Target, an acyltransferase from Silicimonas algicola (possibly one domain of it): MLRSYGAKIGRSVQTYGHFFRGVPHGLELGDGVRIMKGALLSVDNIASSLTIGRDCYINRNTTIDCHVGIHVGERVAIGPNVYIGDFDHGPMAGSGRSMYGRKGEVIIEEDVWIGANATILRGVTIGVGATVGAGSVVTKNVDAGDMVAGNPARRIHDS

Starting design, a 63-residue minibinder: MSKEVAIKGMLEIAQDFFGDEITDEEAAAKLARKFTRKSLKELAKAQGYSDEEAEEIVKEVFK

In silico complex, binder last:
């Protein structure tokens, strides 16, 4: 169904009910991607691009909310109740600007593990093989192989 | 009894990444491939396990 509306869906993709909202043309799922019950992938507009590489695991109730670009590499494990968004609400005060604020591409490289209830904010790159501990709020890039945890996330172990 | 605690802790850590469907064998294998003994202990401690509990979890994963 999604393929007929322009989405690129690989082989052996496993889903458990409705998982997608928005513009199918911007969606690409690699082979063997698993999307568990309650997860929601959203591609907001025609210019948005959400790519998820082969053998990724998107757990229960996780939301990936793409307004610009969110690119997930291969073999990424994303735990339950995670939020990944490539926009922020912007500062309320100061500029007189919209509350719907700045945007920034999110890149999650291969073999990354993201723990339950984590939040990944706009403009973040999480390097190859990094680990994000459960409950973390990631506001800055994470170097390859690093482990981070907390709100805001801080390095807890160097590779 | 100590082994039961270690298995439970191992599963809870793995479930943070893979959810409820992961089995004991899968959890041990995935954690052992991803982490060293040192990095797994630090992760367990960061997630609230005591030093002693973290050591037991590491032993179960890398036995």
């Amino acid at each position: 169904m999604l393929r007929s509306y322009g989405a690129k869906i690989g082989r052996s993709v496993q889903t458990y009910g409705h998982f997608f909202r928005g513009v199918p043309h911007g969606l690409e799922l690699g082979d063997g991607v698993r999307i568990m019950k309650g997860a929601l992938l959203s591609v907001d507009n025609i210019a948005s691009s959400l790519t998820i590489g082969r053998d990724c695991y998107i757990n229960r109730n996780t939301t990936i909310d793409c307004h610009v670009g969110i690119h997930v590499g291969e073999r990424v494990a994303i735990g339950p109740n995670v939020y990944i968004g490539d926009f922020d609400h912007g500062p309320m005060a100061g500029s007189g600007r919209s509350m719907y604020g700045r945007k920034g591409e999110v890149i999650i490289e291969e073999d990354v593990w993201i723990g339950a209830n984590a939040t990944i904010l706009r403009g973040v790159t999480i390097g190859v093989g990094a680990t994000v501990g459960a409950g973390s709020v990631v506001t800055k890039n994470v170097d390859a192989g690093d482990m981070v945890a907390g709100n805001p996330a801080r390095r807890i172990h160097d590779s | 009894m100590s082994k039961e605690v270690a298995i439970k802790g191992m599963l809870e850590i793995a479930q943070d990444f893979f959810g409820d469907e992961i089995t004991d064998e899968e959890a041990a294998a995935k954690l052992a491939r991803k982490f060293t003994r040192k990095s797994l202990k630090e992760l367990a401690k960061a997630q609230g396990y005591s030093d002693e509990e973290a050591e037991e979890i590491v032993k179960e994963v890398f036995k």

The site lay in target loops, including Y57 and N59, A77 to P80, D111 to A116, G129 to A134, M147 and I156. The binder faced it with three helices and the loop residue F35. All structures and binding effects were predictions from modelled interfaces, not measurements. The starting design served as the first parent sequence.

## Variant 1: F17L/E21N

Binder F17, in helix 1, lay against target W113, I114, G115 and T131 and hydrogen-bonded through its backbone to N59. The loop residue E21 only grazed target M36, Y57 and R60. Should F17L/E21N be made, recognition of the target was predicted to deteriorate sharply. No reliable binding mode emerged. Leucine may have covered too little of the surface under the phenyl ring, although E21N could have contributed.

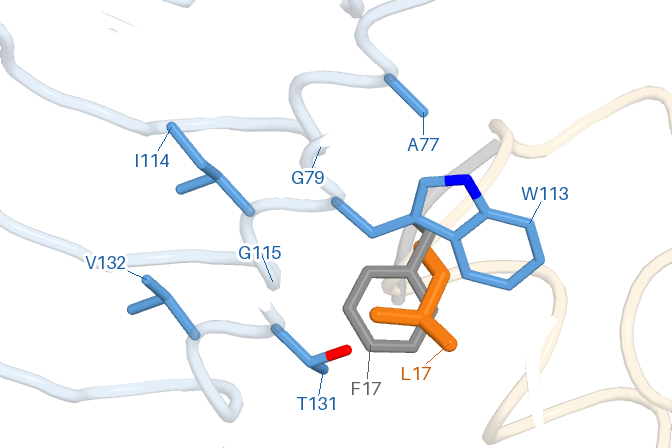
F17L laid onto the parent's pose near target W113, G115 and T131, with the old side chain gray, the new one orange and target residues blue. Each close-up shows one of several predicted models, with close polar atoms joined by dashes; a bond that most other predictions lack is treated as absent in the text.

## Variant 2: F17V/F18S

These swaps replaced F17 and its neighbor F18, which rested on target Y57, A77 and W113. Against the parent sequence, predicted binding was far weaker. The binder could not be placed with confidence, plausibly because a small branched residue and a small polar one left much of the hydrophobic patch uncovered.

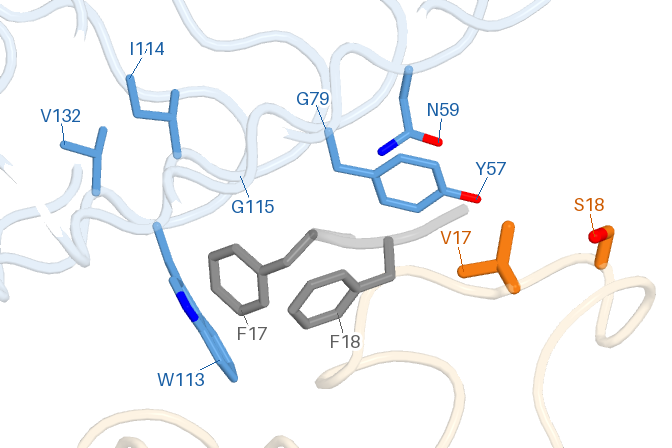
F17V/F18S laid onto the parent's pose near target Y57, N59 and W113.

## Variant 3: K34Y/F35Y

Binder K34, in helix 2, leaned on target W113 and hydrogen-bonded to the backbone of D111, G129 and A130. F35 contacted target W113, T131 and M147. In the model, K34Y/F35Y strongly disfavored binding, and the pose became uncertain. Tyrosine probably could not replace an ammonium group donating to several backbone carbonyls, and the added hydroxyl at 35 may have fitted poorly.

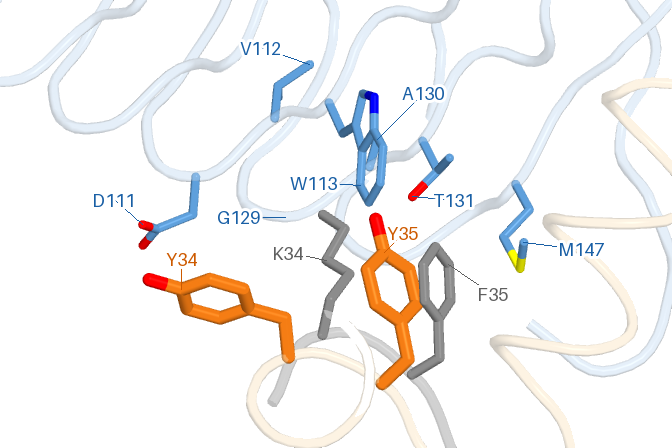
K34Y/F35Y with target D111, W113, G129, A130 and M147.

## Variant 4: K30A/S39Q

Binder K30, in helix 2, touched target W113, and S39, in helix 3, touched target M147. Predicted affinity improved with K30A/S39Q, and this variant became the parent sequence. A30 and Q39 kept the same partners, while binder L43 loosened its contact with M147, so the contacts did not explain the gain. Alanine and glutamine both suit helices, and either may have steadied the fold.

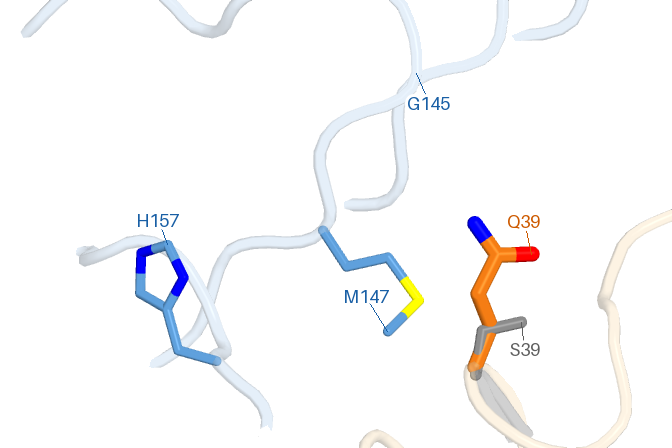
S39Q with target G145, M147 and H157.

## Variant 5: D16L/L31N

Binder D16, in helix 1, met target A134 and shared a backbone-to-backbone hydrogen bond with A116. L31, in helix 2, only brushed target W113. With D16L/L31N applied, modelled binding was greatly reduced, and no dependable pose remained. A backbone bond need not depend on the side chain, so one possibility was that polar asparagine at 31 disturbed the binder's own packing.

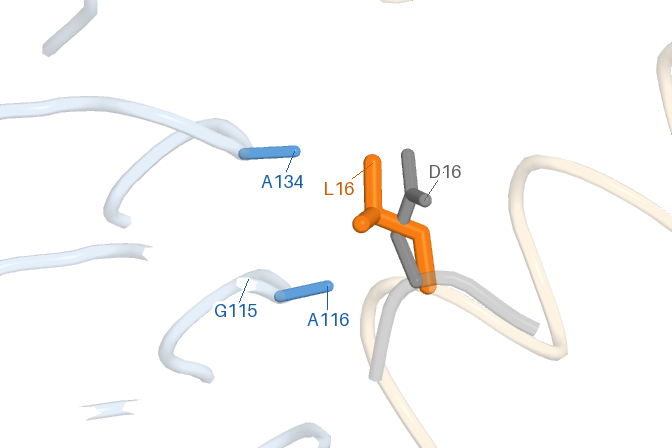
D16L laid onto the parent's pose near target G115, A116 and A134.

## Variant 6: K38E/A46M

In helix 3, binder K38 formed a salt bridge with target D158, and A46 sat against target I156. Recognition was predicted to deteriorate greatly under K38E/A46M. E38 found no stable partner, while M46 reached target A149 as well as I156. Binder L43 regained target M147, but F35 lost it. An acid near D158, or a bulky methionine shifting the helix, could have been responsible.

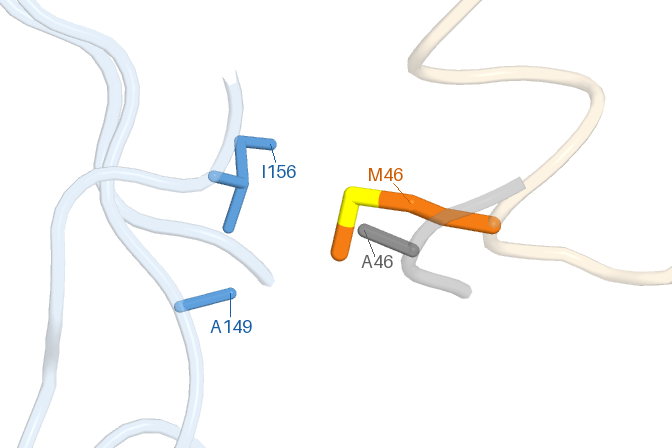
A46M with target A149 and I156.

## Variant 7: F17Y/K34E

Binder F17 covered target W113 to G115 and T131, and K34 bonded to the target backbone. Compared with the parent sequence, F17Y/K34E was computed to bind far more weakly. Its placement was unreliable. Glutamate cannot donate hydrogen bonds as lysine does and would likely be repelled by the carbonyls, while a hydroxyl at 17 may have lacked room.

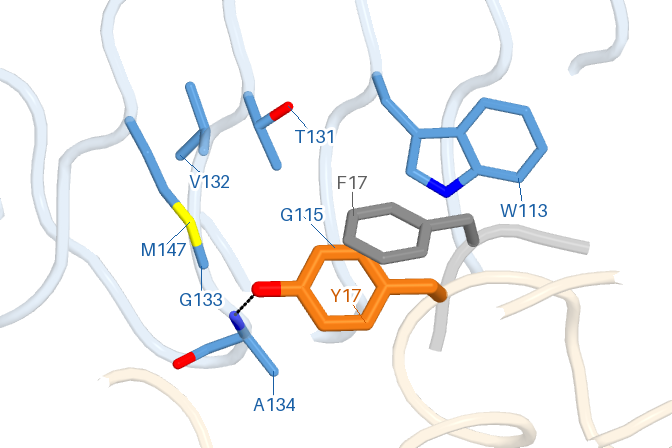
F17Y with target W113, G115, T131 and V132.

## Variant 8: K34Y/Q39Y

Tyrosines replaced binder K34, beside target W113, and Q39, which lay on target M147. The pair heavily disfavored predicted binding and yielded no credible pose. Loss of the lysine's hydrogen bonds was again a likely cause, this time with F35 intact, though a ring at 39 may also have crowded the interface.

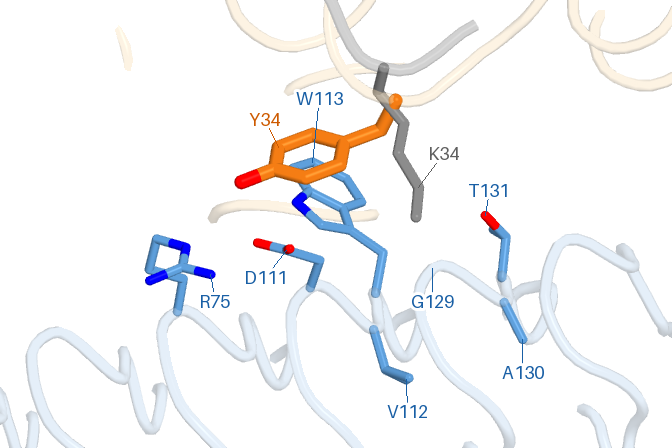
K34Y with target D111, W113, G129 and A130.

## Variant 9: L31I/F35L

Binder L31 was at the edge of target W113, whereas F35 spanned target W113, T131 and M147. Predicted affinity fell far below that of the parent sequence, with no well-defined complex. Both swaps preserved hydrophobicity, which suggested that shape mattered: leucine lacks the flat face of phenylalanine, and isoleucine branches closer to the backbone than leucine.

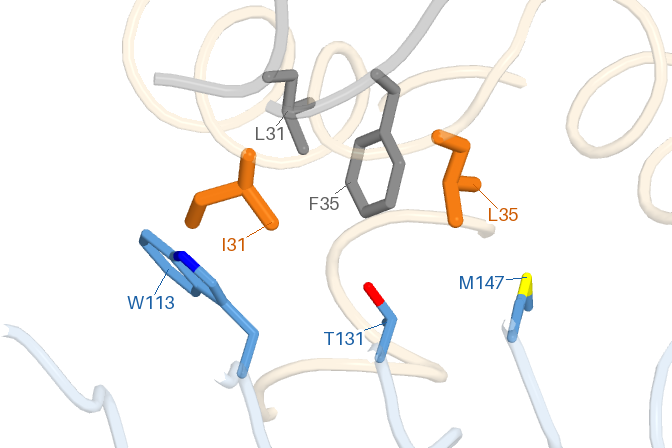
L31I/F35L with target W113, T131 and M147.

## Variant 10: G19K/E21Y

In the loop after helix 1, binder G19 skimmed target N59 and P80, and in this parent E21 formed a salt bridge with target R60. With G19K/E21Y, binding was expected to be much reduced. K19 only grazed target Y57 and N59, and Y21 held no lasting contact. Binder D16 and E42 gained packing against target A116 and H157, respectively. The lost charge pair, or the loss of glycine's flexibility in the turn, may have outweighed these additions.

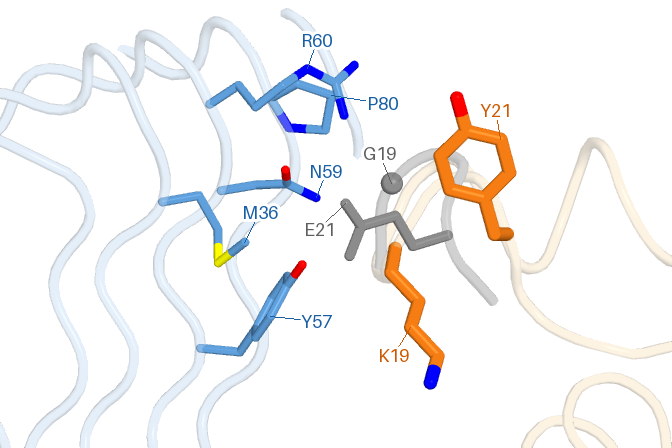
G19K/E21Y with target Y57, N59, R60 and P80.

## Variant 11: F18Y/F35E

Binder F18 contacted target A77 and W113, with a backbone hydrogen bond to N59, and F35 lay between target W113 and M147. Were F18Y/F35E made, predicted recognition would deteriorate severely. The model gave no trustworthy arrangement. Placing a carboxylate on a largely nonpolar surface was probably the more disruptive change.

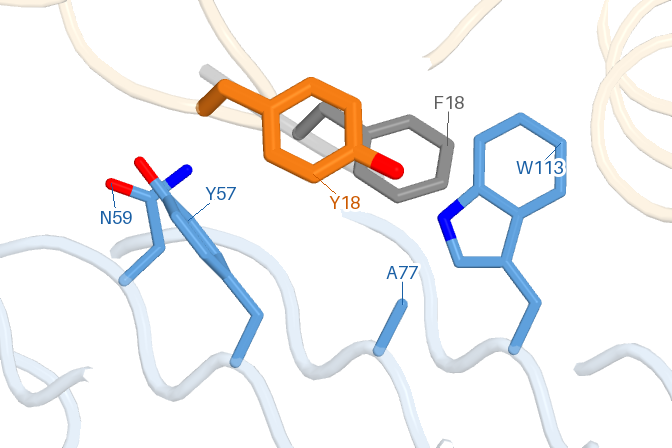
F18Y with target Y57, N59, A77 and W113.

## Variant 12: A30R/K34L

Binder A30 and K34 both flanked target W113 from helix 2. Relative to the parent sequence, modelled binding was far weaker, and the pose was unresolved. Leucine offered a nonpolar surface but no side-chain donor for the target backbone, consistent with the other swaps at 34. The effect of arginine at 30 could not be separated.

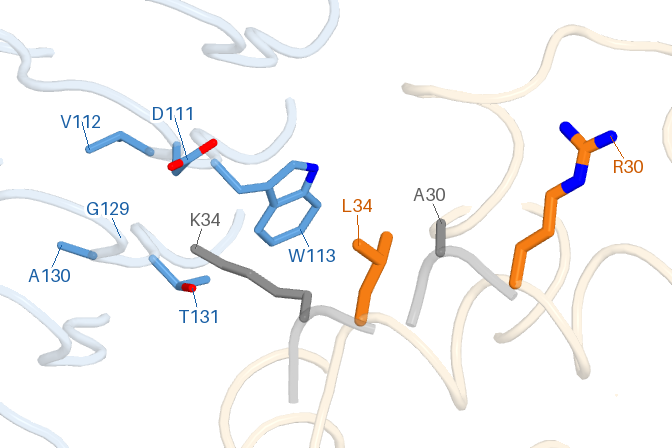
A30R/K34L with target D111, W113, G129 and A130.

## Variant 13: D16F/K38Y

Binder D16 adjoined target A116 and A134, and K38 paired with target D158. D16F/K38Y disfavored binding in the prediction. F16 kept the backbone bond to A116 and the contact with A134, while Y38 settled against target H157 and D158 in place of the salt bridge. The ring at 16 found no new partners and may have been left exposed, but the contacts did not identify the cause.

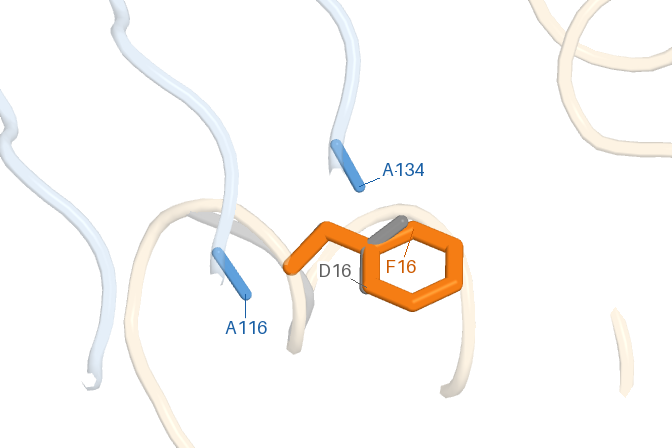
D16F with target A116 and A134.

## Variant 14: F18L/L43V

Binder F18 rested on target A77 and W113, and L43, in helix 3, made only glancing contact with target M147 and I156. Computed affinity was greatly diminished. L18 kept W113 and formed backbone bonds to target Y57 and N59, but lost A77. V43 contacted M147, while binder F35 lost M147 and A46 lost I156. The smaller side chains apparently underfilled the interface and let it shift.

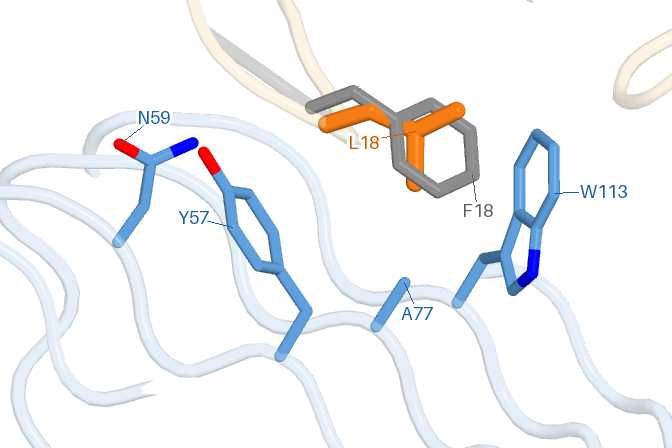
F18L with target Y57, N59, A77 and W113.

## Variant 15: A30L/K38N

Binder A30 touched target W113, and K38 supplied the salt bridge to target D158. With A30L/K38N applied, predicted binding was roughly maintained, and the parent sequence was kept. L30 scarcely met W113, and N38 lay against target H157. The salt bridge thus appeared dispensable, unless the two swaps offset each other.

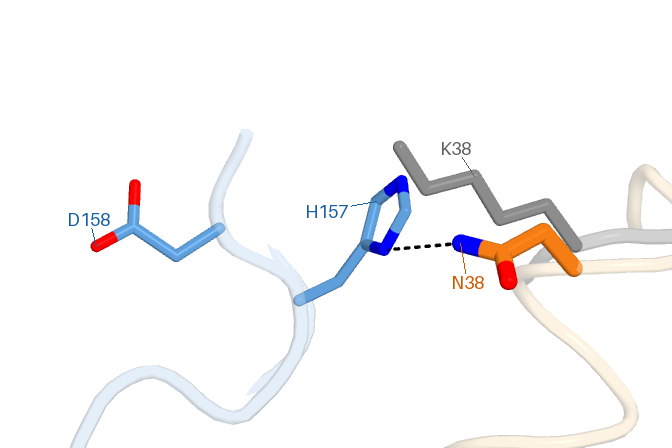
K38N with target H157 and D158.

## Variant 16: F18Y/A30L

Binder F18 and A30 both bordered target W113, and F18 also contacted A77 and bonded to N59. Recognition was predicted to deteriorate with F18Y/A30L. Both new residues touched W113, and Y18 lay on target Y57 and A77 but lost the backbone bond to N59. Binder E42 also moved away from the like-charged target D158. Since A30L had been tolerated in variant 15, the tyrosine hydroxyl was the likelier, though unproven, cause.

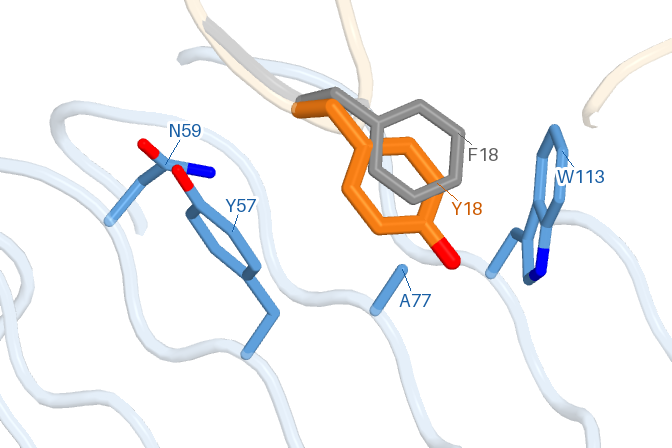
F18Y with target Y57, N59, A77 and W113.

## Variant 17: F17V/A46P

Binder F17 occupied the surface around target G115, and A46 met target I156. Set against the parent sequence, F17V/A46P was far weaker in predicted binding. No convincing pose was found. Valine presumably left a gap at 17, and proline, lacking a backbone NH, may have distorted helix 3.

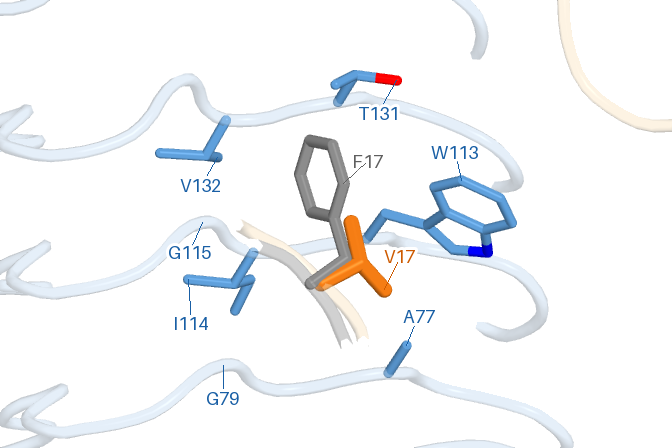
F17V laid onto the parent's pose near target W113, I114, G115 and T131.

## Variant 18: K38S/L43F

Binder K38 was paired with target D158, while L43 hardly reached target M147 and I156. K38S/L43F favored predicted binding, and both swaps were carried forward. S38 had no persistent partner, but F43 packed against target T131, G133, M147 and I156. Binder L31 gained contact with target W113, and E42 met target H157 and no longer sat close to D158. The ring plausibly filled a hollow that leucine had left open, though relief of charge repulsion may have helped and neither swap was tested alone.

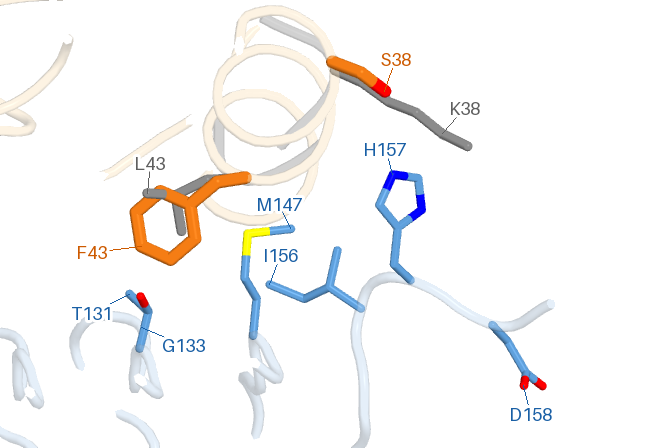
K38S/L43F with target T131, G133, M147, I156 and D158.

## Final design and target preferences

The best design was variant 18, which carried K30A/K38S/S39Q/L43F and was predicted to bind far better than the start, with a confidently modelled interface.

Final sequence: MSKEVAIKGMLEIAQDFFGDEITDEEAAAALARKFTRSQLKEFAKAQGYSDEEAEEIVKEVFK

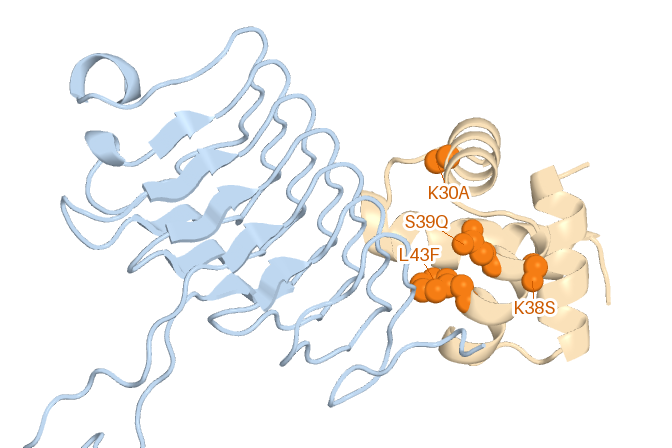
The whole final complex, with the target pale blue, the binder pale orange and side chains that differ from the start as orange spheres.

The predictions favored phenylalanines at binder positions 17, 18 and 35 around target W113, and another at 43 against target T131, G133, M147 and I156. They also favored lysine at 34, hydrogen-bonding to the target backbone at D111, G129 and A130. Helix 1 added backbone bonds to target Y57, N59 and A116. Around this core, the preferred binder had alanine at 30 and 46, leucine at 31 and glutamine at 39, while a small neutral polar residue sufficed at 38.

The changes to avoid were replacing K34 and exchanging F17, F18 or F35 for smaller or more polar residues, even tyrosine. Variants that altered D16, G19, E21, L31 or A46, or put an acid at 38, also had weaker predicted binding. Because every variant combined two swaps, these single-position preferences remained inferences.